# Editing a nanobody against the toxin RelE

The target is RelE from Actinomycetota, the toxin of a toxin–antitoxin addiction module. The site is mostly helical, with an adjoining strand, and mixes hydrophobic and charged side chains.

Target sequence: MSRLEAKFTASFGSDLKRMAKRKNRNLVELEKVLELVLENSQKSLNELRQRHRMHTLSGKWAGRKECHVANMGDWLLIWSTDERFAYFERTGTHDELFR

Starting nanobody (VHH): EVQLVESGGGVVQPGGSLRLSCAASGFSIGSYYVYWYRQAAGIERELIASIGLLGIINYVDSVKGRFTISRDNSENTMYLQMNSLRAEDTGLYYCAKGGAIYDGDSDSYRPRVDVWGQGTLVTVSS

This is the structural model for those sequences.
Amino acid sequence: MSRLEAKFTASFGSDLKRMAKRKNRNLVELEKVLELVLENSQKSLNELRQRHRMHTLSGKWAGRKECHVANMGDWLLIWSTDERFAYFERTGTHDELFR
Amino acid sequence: EVQLVESGGGVVQPGGSLRLSCAASGFSIGSYYVYWYRQAAGIERELIASIGLLGIINYVDSVKGRFTISRDNSENTMYLQMNSLRAEDTGLYYCAKGGAIYDGDSDSYRPRVDVWGQGTLVTVSS
């Protein structure tokens, strides 16, 4: 598998601005997870599964992946991929993303 | 074709300023880690500034407060504003693009450089 190029949706940009304003939200942790997704190697995907509880969503989110950004706290990342790109769509709390 | 082209180097007196540009082609600069390195004669290239995927900026201590890294995604260009220049800042300045190597076991990051620019020469002398 080859490394992916990042694309960010407008919704992700808005989510990021909101998360960046909150105390105790370390954007370095989010950046680490983005890099694991983009690396797209067996090792990086295993780390997403083991340390970040990555799984595939269903229903209206079918085909997207979700993971937890940090081991503690309520902080999620939602994305999809094709052969060349990772599309980062949303980041935030369960309530913000799923209601 | 992936390319990085630096410009803006030159000769400047101590205390002066220069603005370096790094024009990227063949990739989107906002999708990768981007770096400035410098190399003085007889020394290995030294990382001096970086911008991560989310715009997180880091500097080596020797340039903090004097240099400012930035990028403009609409122009696909990265910049290095260098102020209060000193003789020891003389060297060849390279931009680079790539990613980071993250090791979850040691919680560490280090640069992975995919492509180097050709370099632009900065000479600080009276």
């Amino acid at each position: 598998m080859s490394r992916l190029e990042a694309k960010f949706t407008a919704s992700f940009g808005s989510d990021l601005k909101r998360m960046a304003k909150r105390k105790n939200r370390n954007l370095v942790e989010l950046e680490k997870v983005l890099e694991l997704v983009l690396e797209n190697s067996q090792k990086s995907l295993n780390e997403l599964r083991q340390r970040h509880r990555m799984h595939t969503l269903s229903g209206k989110w079918a085909g997207r992946k979700e993971c937890h950004v940090a081991n503690m706290g309520d902080w999620l990342l939602i994305w999809s991929t094709d052969e060349r790109f990772a599309y980062f769509e949303r980041t935030g709390t369960h309530d913000e993303l799923f209601r | 074709e992936v390319q990085l082209v630096e410009s803006g180097g030159g000769v400047v007196q101590p205390g002066g300023s220069l603005r370096l540009s790094c024009a990227a082609s063949g990739f989107s600069i906002g999708s990768y880690y981007v770096y400035w390195y410098r190399q003085a004669a007889g020394i290995e290239r030294e990382l001096i500034a970086s911008i991560g995927l989310l715009g997180i900026i880091n500097y080596v201590d020797s340039v903090k407060g004097r240099f400012t890294i930035s990028r403009d995604n609409s122009e696909n260009t990265m910049y290095l504003q260098m102020n209060s220049l000193r003789a020891e800042d003389t060297g060849l300045y390279y931009c680079a693009k790539g990613g980071a190597i993250y090791d979850g076991d040691s919680d560490s990051y280090r640069p992975r450089v995919d492509v180097w620019g050709q370099g632009t020469l900065v000479t600080v002398s009276s």

All structures and outcomes here are computed, not measured. Numbering is sequential along each chain, with no antibody scheme. Each candidate is made from and compared with the reference, the best design so far.

## Tyr33→Asn + Asp107→Glu + Tyr109→Glu

In the binder's CDR1, Tyr33 hydrogen-bonds to target Glu31 and touches target Glu35. In CDR3, Asp107 forms a salt bridge with target Lys32, against which Tyr109 rests. What does replacing them do?

Predicted binding is greatly reduced. Asn33 hydrogen-bonds to target Glu35, but neither new glutamate holds a contact, and salt bridges to target Arg51 and Glu35 disappear. Negative charge alone seems insufficient to engage the lysine.

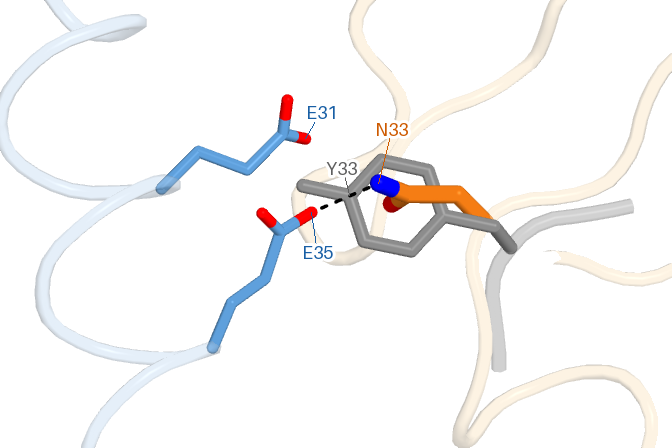
Tyr33→Asn beside target Glu31 and Glu35, with the old side chain gray, the new one orange and target residues blue. Throughout, dashed lines are the polar contacts of just the one model drawn; some don't hold up in repeat predictions, and the text doesn't count them.

## Gly52→Ser + Ser108→Tyr

Gly52 in CDR2 grazes target Glu31, while Ser108 in CDR3 has no lasting contact. How do larger residues fare?

The predicted effect is positive, and this candidate becomes the reference. Ser52 hydrogen-bonds to target Glu31, whereas Tyr108 finds no partner. The new bond is the likelier cause, though neither edit is tested alone.

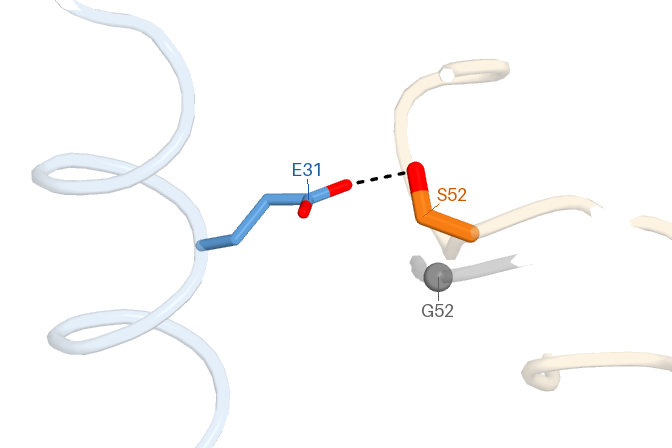
Gly52→Ser beside target Glu31.

## Ser52→Thr + Gly99→His + Val113→Ile

Ser52 bonds to target Glu31. In CDR3, Gly99 skims target Arg3 and Glu35, and Val113 makes no steady contact. What follows from adding bulk?

Predicted binding is improved, so all three edits carry forward. Thr52 keeps the hydrogen bond and also packs against target Glu31, while His99 lies against target Arg3. A closer fit at these spots plausibly contributes.

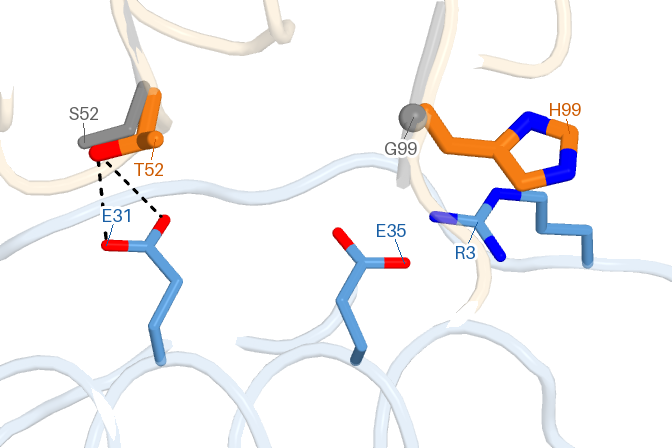
Ser52→Thr + Gly99→His with target Arg3, Glu31 and Glu35.

## Thr52→Asn + Tyr102→Glu

Thr52 holds target Glu31, and Tyr102 in CDR3 covers target Glu31, Lys32 and Glu35. How do an amide and an acid compare?

The predicted effect is strongly negative. No reliable binding arrangement emerges, so new contacts are unknown. Replacing an aromatic ring with negative charge beside the target's glutamates may be responsible.

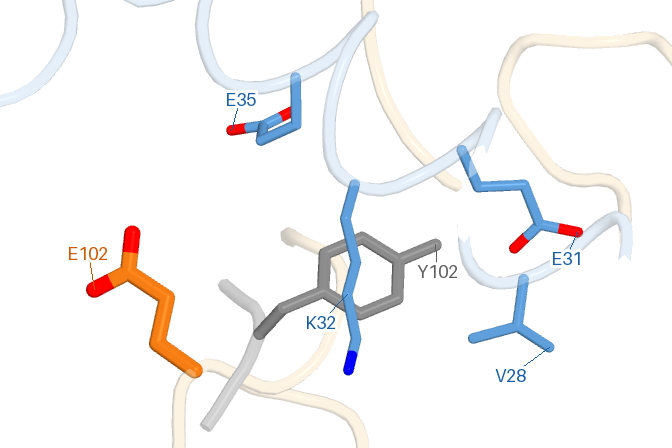
Tyr102→Glu with target Val28, Glu31, Lys32 and Glu35.

## His99→Tyr + Ala100→Gly

His99 rests on target Arg3, and its CDR3 neighbor Ala100 brushes target Glu35. Does changing the ring and dropping a methyl group matter?

Predicted binding is essentially unchanged, and the reference stays. Tyr99 still meets target Arg3 and Gly100 still brushes target Glu35, which suggests that either ring can serve.

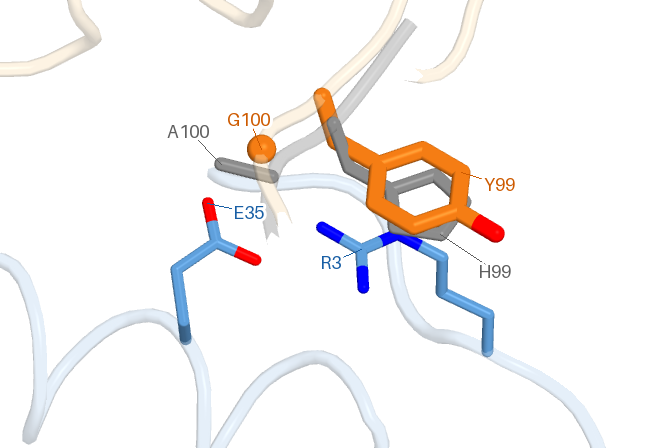
His99→Tyr + Ala100→Gly with target Arg3 and Glu35.

## Ala100→Gly + Arg112→Lys

Ala100 only just reaches target Glu35, and Arg112 in CDR3 now has no stable target partner. What does this pairing do?

It improves predicted binding and becomes the reference. Gly100 remains marginal and Lys112 remains unengaged, so the contacts do not explain the gain.

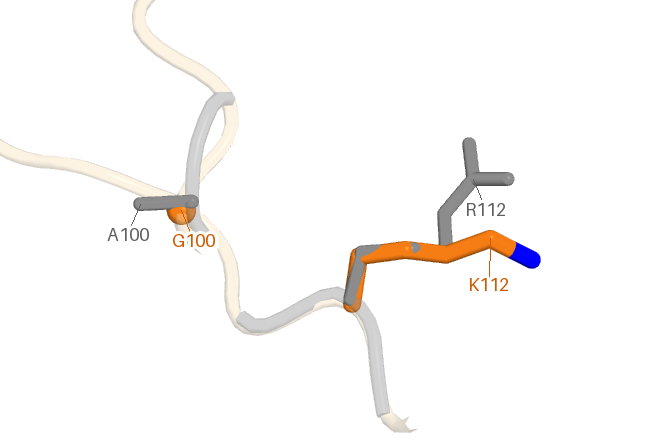
Ala100→Gly + Arg112→Lys, with no target residue near enough to draw.

## Tyr32→Phe + Tyr33→Arg

In CDR1, Tyr32 leans on target Glu5, while Tyr33 packs against and hydrogen-bonds to target Glu31. How does this acidic surface receive phenylalanine and arginine?

Predicted binding is sharply reduced. Phe32 preserves its contact, but Arg33 leaves target Glu31 for a salt bridge with target Glu35, and binder Tyr102 shifts off target Glu31 and Lys32. The bridge apparently cannot repay those losses.

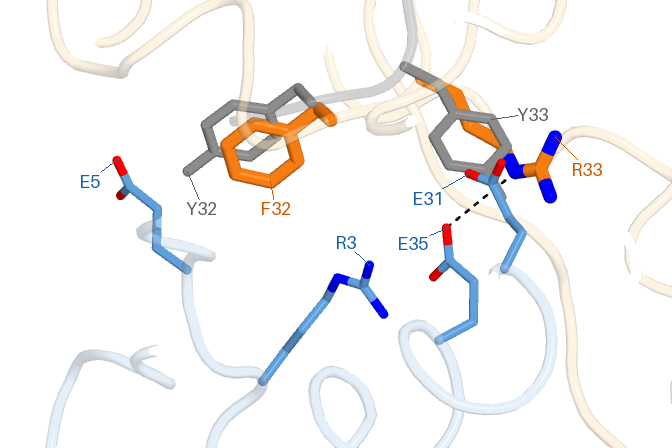
Tyr32→Phe + Tyr33→Arg with target Arg3, Glu5, Glu31 and Glu35.

## Ile56→Asn + Ser106→Gln

Ile56 in CDR2 sits against target Leu27 and Val28, and Ser106 in CDR3 bonds through its backbone to target Lys32. What happens when both become amides?

A large negative effect is predicted. Gln106 retains the backbone bond, but Asn56 scarcely reaches target Val28, and binder Leu53 loses target Leu34. Lost hydrophobic packing is the probable cause.

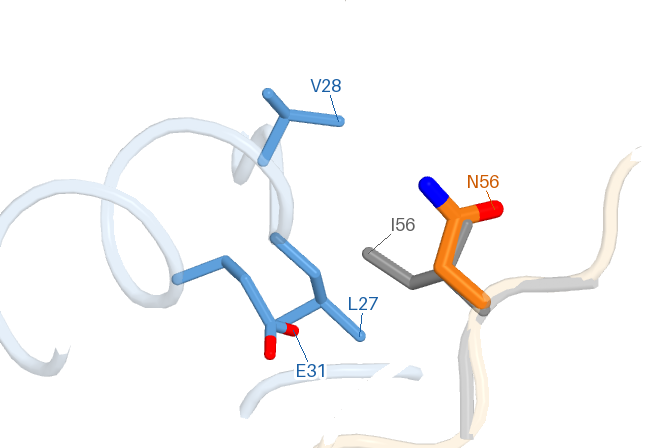
Ile56→Asn with target Leu27, Val28 and Glu31.

## Leu54→Asn + Ile56→Phe + Asp107→Val

Leu54 in CDR2 nestles among target Phe12, Leu16, Leu30, Glu31 and Leu34. Ile56 covers target Leu27 and Val28, and Asp107 bonds to target Asn26 and Lys32. What comes of editing all three?

Predicted binding is greatly reduced, and the nanobody cannot be placed with confidence. A polar amide probably suits the hydrophobic patch poorly, and valine cannot form a salt bridge, but the effects cannot be separated.

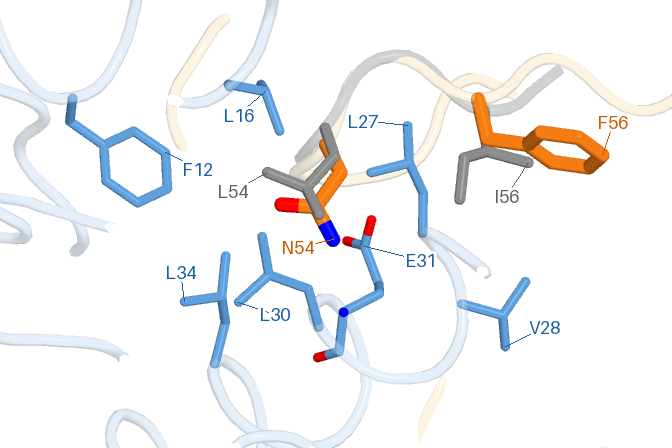
Leu54→Asn + Ile56→Phe laid onto the reference pose, with target Phe12, Leu16, Leu27, Val28, Leu30, Glu31 and Leu34.

## Ser31→Tyr + Tyr32→Arg

Both CDR1 residues touch target Glu5, and Ser31 hydrogen-bonds to the backbone of target Ala6. How do long side chains fare along this strand?

The predicted effect is strongly negative. Tyr31 reaches target Phe8 but lacks the strand bond, and Arg32 makes only glancing contact. Binder Leu54 also loses target Phe12, suggesting that the disturbance spreads to CDR2.

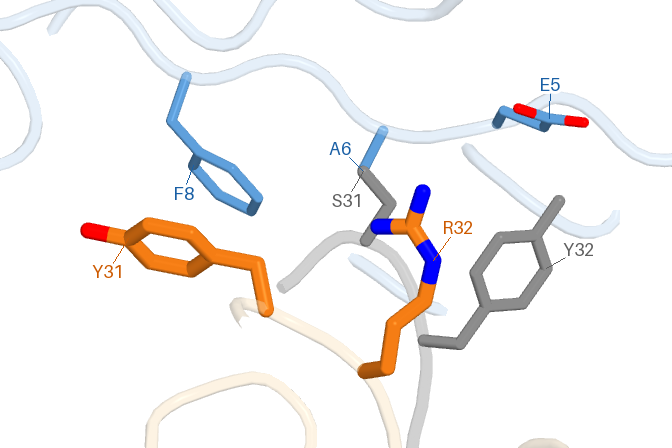
Ser31→Tyr + Tyr32→Arg with target Glu5, Ala6 and Phe8.

## Thr52→Ser + His99→Tyr + Asp107→Tyr

Thr52 engages target Glu31, and His99 meets target Arg3. Asp107 bonds to target Asn26 and Lys32, although it lies near the like-charged target Glu29. What is the net result?

Predicted binding is much reduced. Ser52 keeps the hydrogen bond and Tyr99 the packing, but Tyr107 has no stable contact. Since the first two appear earlier without evident harm, losing the aspartate's bonds is the leading explanation.

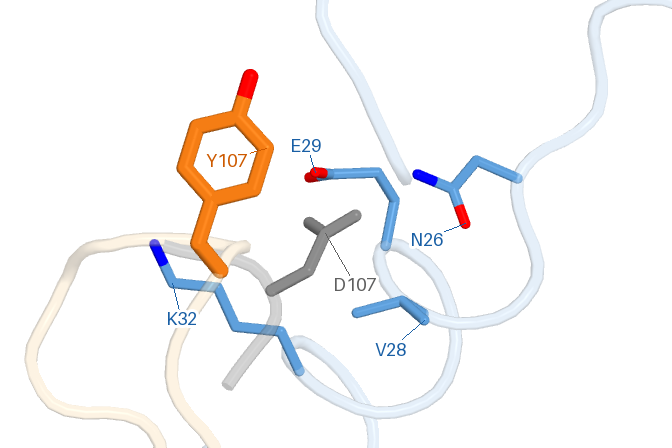
Asp107→Tyr with target Asn26, Val28, Glu29 and Lys32.

## Thr52→Gly + His99→Pro + Ile113→Pro

Thr52 and His99 contact target Glu31 and Arg3 respectively, while Ile113 has no steady partner. What do glycine and prolines change?

They greatly reduce predicted binding. Gly52 cannot supply the side-chain hydrogen bond, Pro99 hardly touches the target, and Pro113 stays unengaged. The prolines may also distort the base of CDR3.

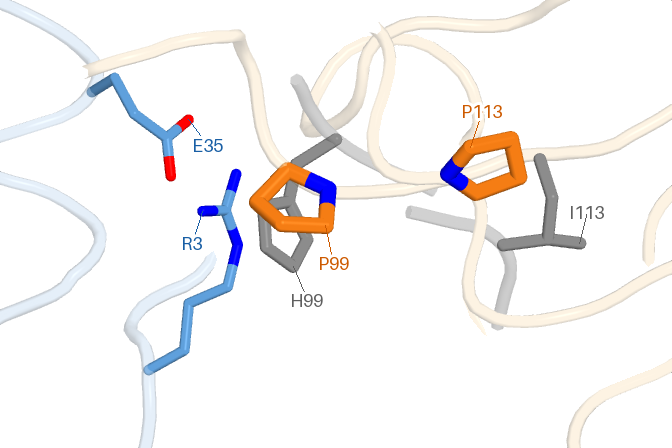
His99→Pro + Ile113→Pro with target Arg3 and Glu35.

## Ile56→Asn + Gly100→Arg

Ile56 lies on target Leu27 and Val28, and Gly100 is at the fringe of target Glu35. How does asparagine fare with arginine as its partner edit?

The predicted effect is large and negative. Arg100 touches target Glu35 without a salt bridge, Asn56 makes only faint contact, and binder Tyr102 moves toward target Leu36, Glu39 and Lys43. Lost packing and a displaced CDR3 may both contribute.

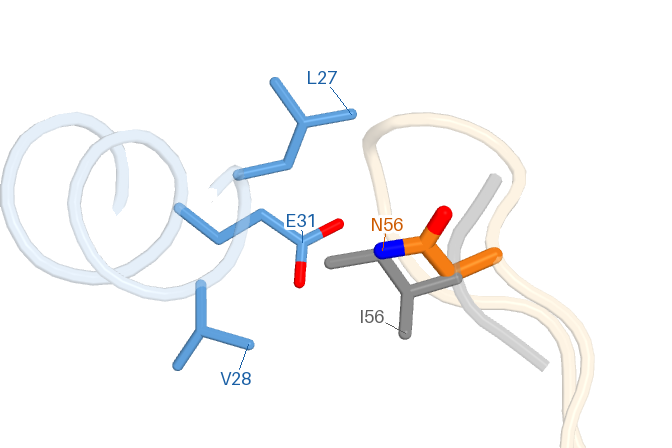
Ile56→Asn with target Leu27, Val28 and Glu31.

## His99→Lys + Tyr102→Phe

His99 adjoins target Arg3, and Tyr102 spans target Glu31, Lys32 and Glu35. What if one gains a charge and the other loses its hydroxyl?

Predicted binding is sharply reduced. Lys99 leaves target Arg3, perhaps through charge repulsion. Phe102 settles on target Val28 and Lys32, away from the glutamates, so either edit could be responsible.

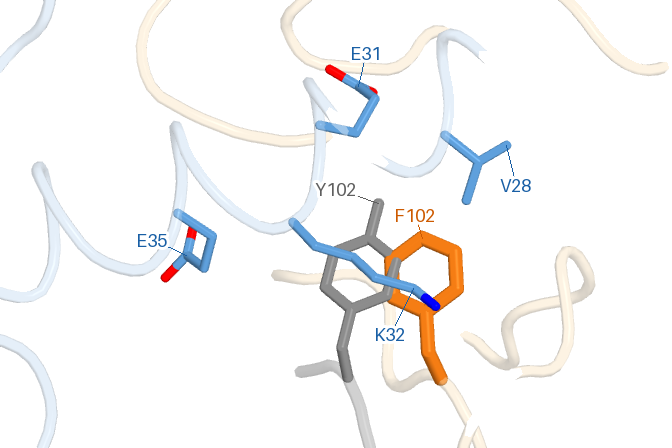
Tyr102→Phe with target Val28, Glu31, Lys32 and Glu35.

## Gly100→Tyr + Asp105→Asn

Gly100 grazes target Glu35. Asp105 in CDR3 forms a salt bridge with target Arg51 and a backbone bond to target Lys32. What do an added ring and a neutral amide bring?

A strongly negative effect is predicted. Tyr100 packs against target Glu35, but Asn105 holds no contact, and binder Leu53 loses target Leu34. The missing charge, crowding by the ring or both could explain this.

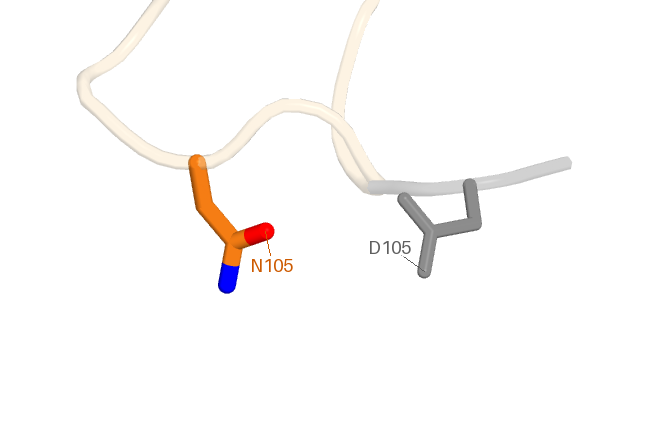
Asp105→Asn with the old binder laid onto the new pose and no target residue near enough to draw.

## Tyr32→Arg + Leu54→Val

Tyr32 rests on target Glu5, and Leu54 reaches target Phe12, Leu16, Leu30, Glu31 and Leu34. How do a positive charge and a shorter hydrophobic side chain combine?

Predicted binding is greatly reduced, even though Arg32 gains a salt bridge with target Glu5. Val54 misses target Phe12 and Leu34, and binder Ser31 loses its strand bond. Valine is probably too short for the patch.

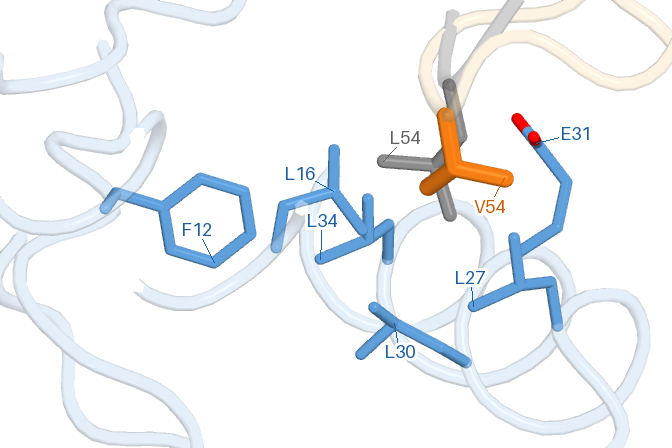
Leu54→Val with target Phe12, Leu16, Leu27, Leu30, Glu31 and Leu34.

## Leu53→Phe + Ile56→Leu

Leu53 in CDR2 touches target Leu34 and bonds through its backbone to target Glu31. Ile56 covers target Leu27 and Val28. What do different hydrophobic shapes do?

The predicted effect is negative, though not drastically so. Phe53 adds target Phe8 and Leu38 but loses the backbone bond, while Leu56 keeps its partners and adds target Glu31. The lost bond may outweigh the broader packing.

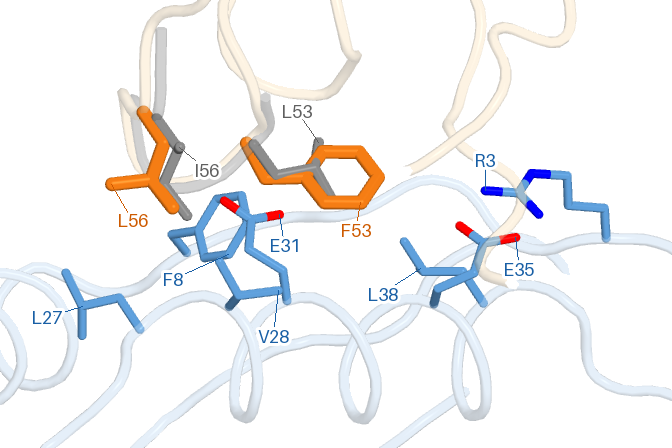
Leu53→Phe + Ile56→Leu with target residues including Phe8, Leu27, Val28, Glu31 and Leu38.

## The resulting design

The best design is the reference reached with Ala100→Gly + Arg112→Lys. It carries Gly52→Thr + Gly99→His + Ala100→Gly + Ser108→Tyr + Arg112→Lys + Val113→Ile. Its predicted binding is greatly improved over the start, and its interface is modelled with confidence.

Final sequence: EVQLVESGGGVVQPGGSLRLSCAASGFSIGSYYVYWYRQAAGIERELIASITLLGIINYVDSVKGRFTISRDNSENTMYLQMNSLRAEDTGLYYCAKGHGIYDGDSDYYRPKIDVWGQGTLVTVSS

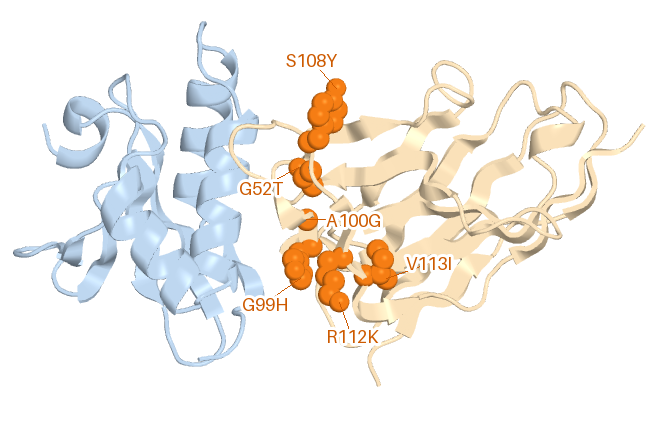
The whole final complex, with the target pale blue, the binder pale orange and side chains that differ from the start as orange spheres.

## What this target wants from a binder

Because every candidate combines edits, preferences at single positions are inferred. The predictions favor surrounding target Glu31 with hydrogen bonds from binder Tyr33, a small hydroxyl side chain at position 52 and the backbone of Leu53. Beside these, they favor leucine at 54 for the hydrophobic patch and isoleucine at 56 over target Leu27 and Val28.

In CDR3, they favor tyrosine at 102 against the helix, aspartates at 105 and 107 for target Arg51 and Lys32, a ring at 99 against target Arg3, and a small residue at 100. Binder Ser31 and Tyr32 suit the target's strand.

They disfavor polar or shortened side chains at binder positions 54 and 56, removal of those aspartates, prolines at the base of CDR3, and new salt bridges gained at the expense of existing packing and hydrogen bonds.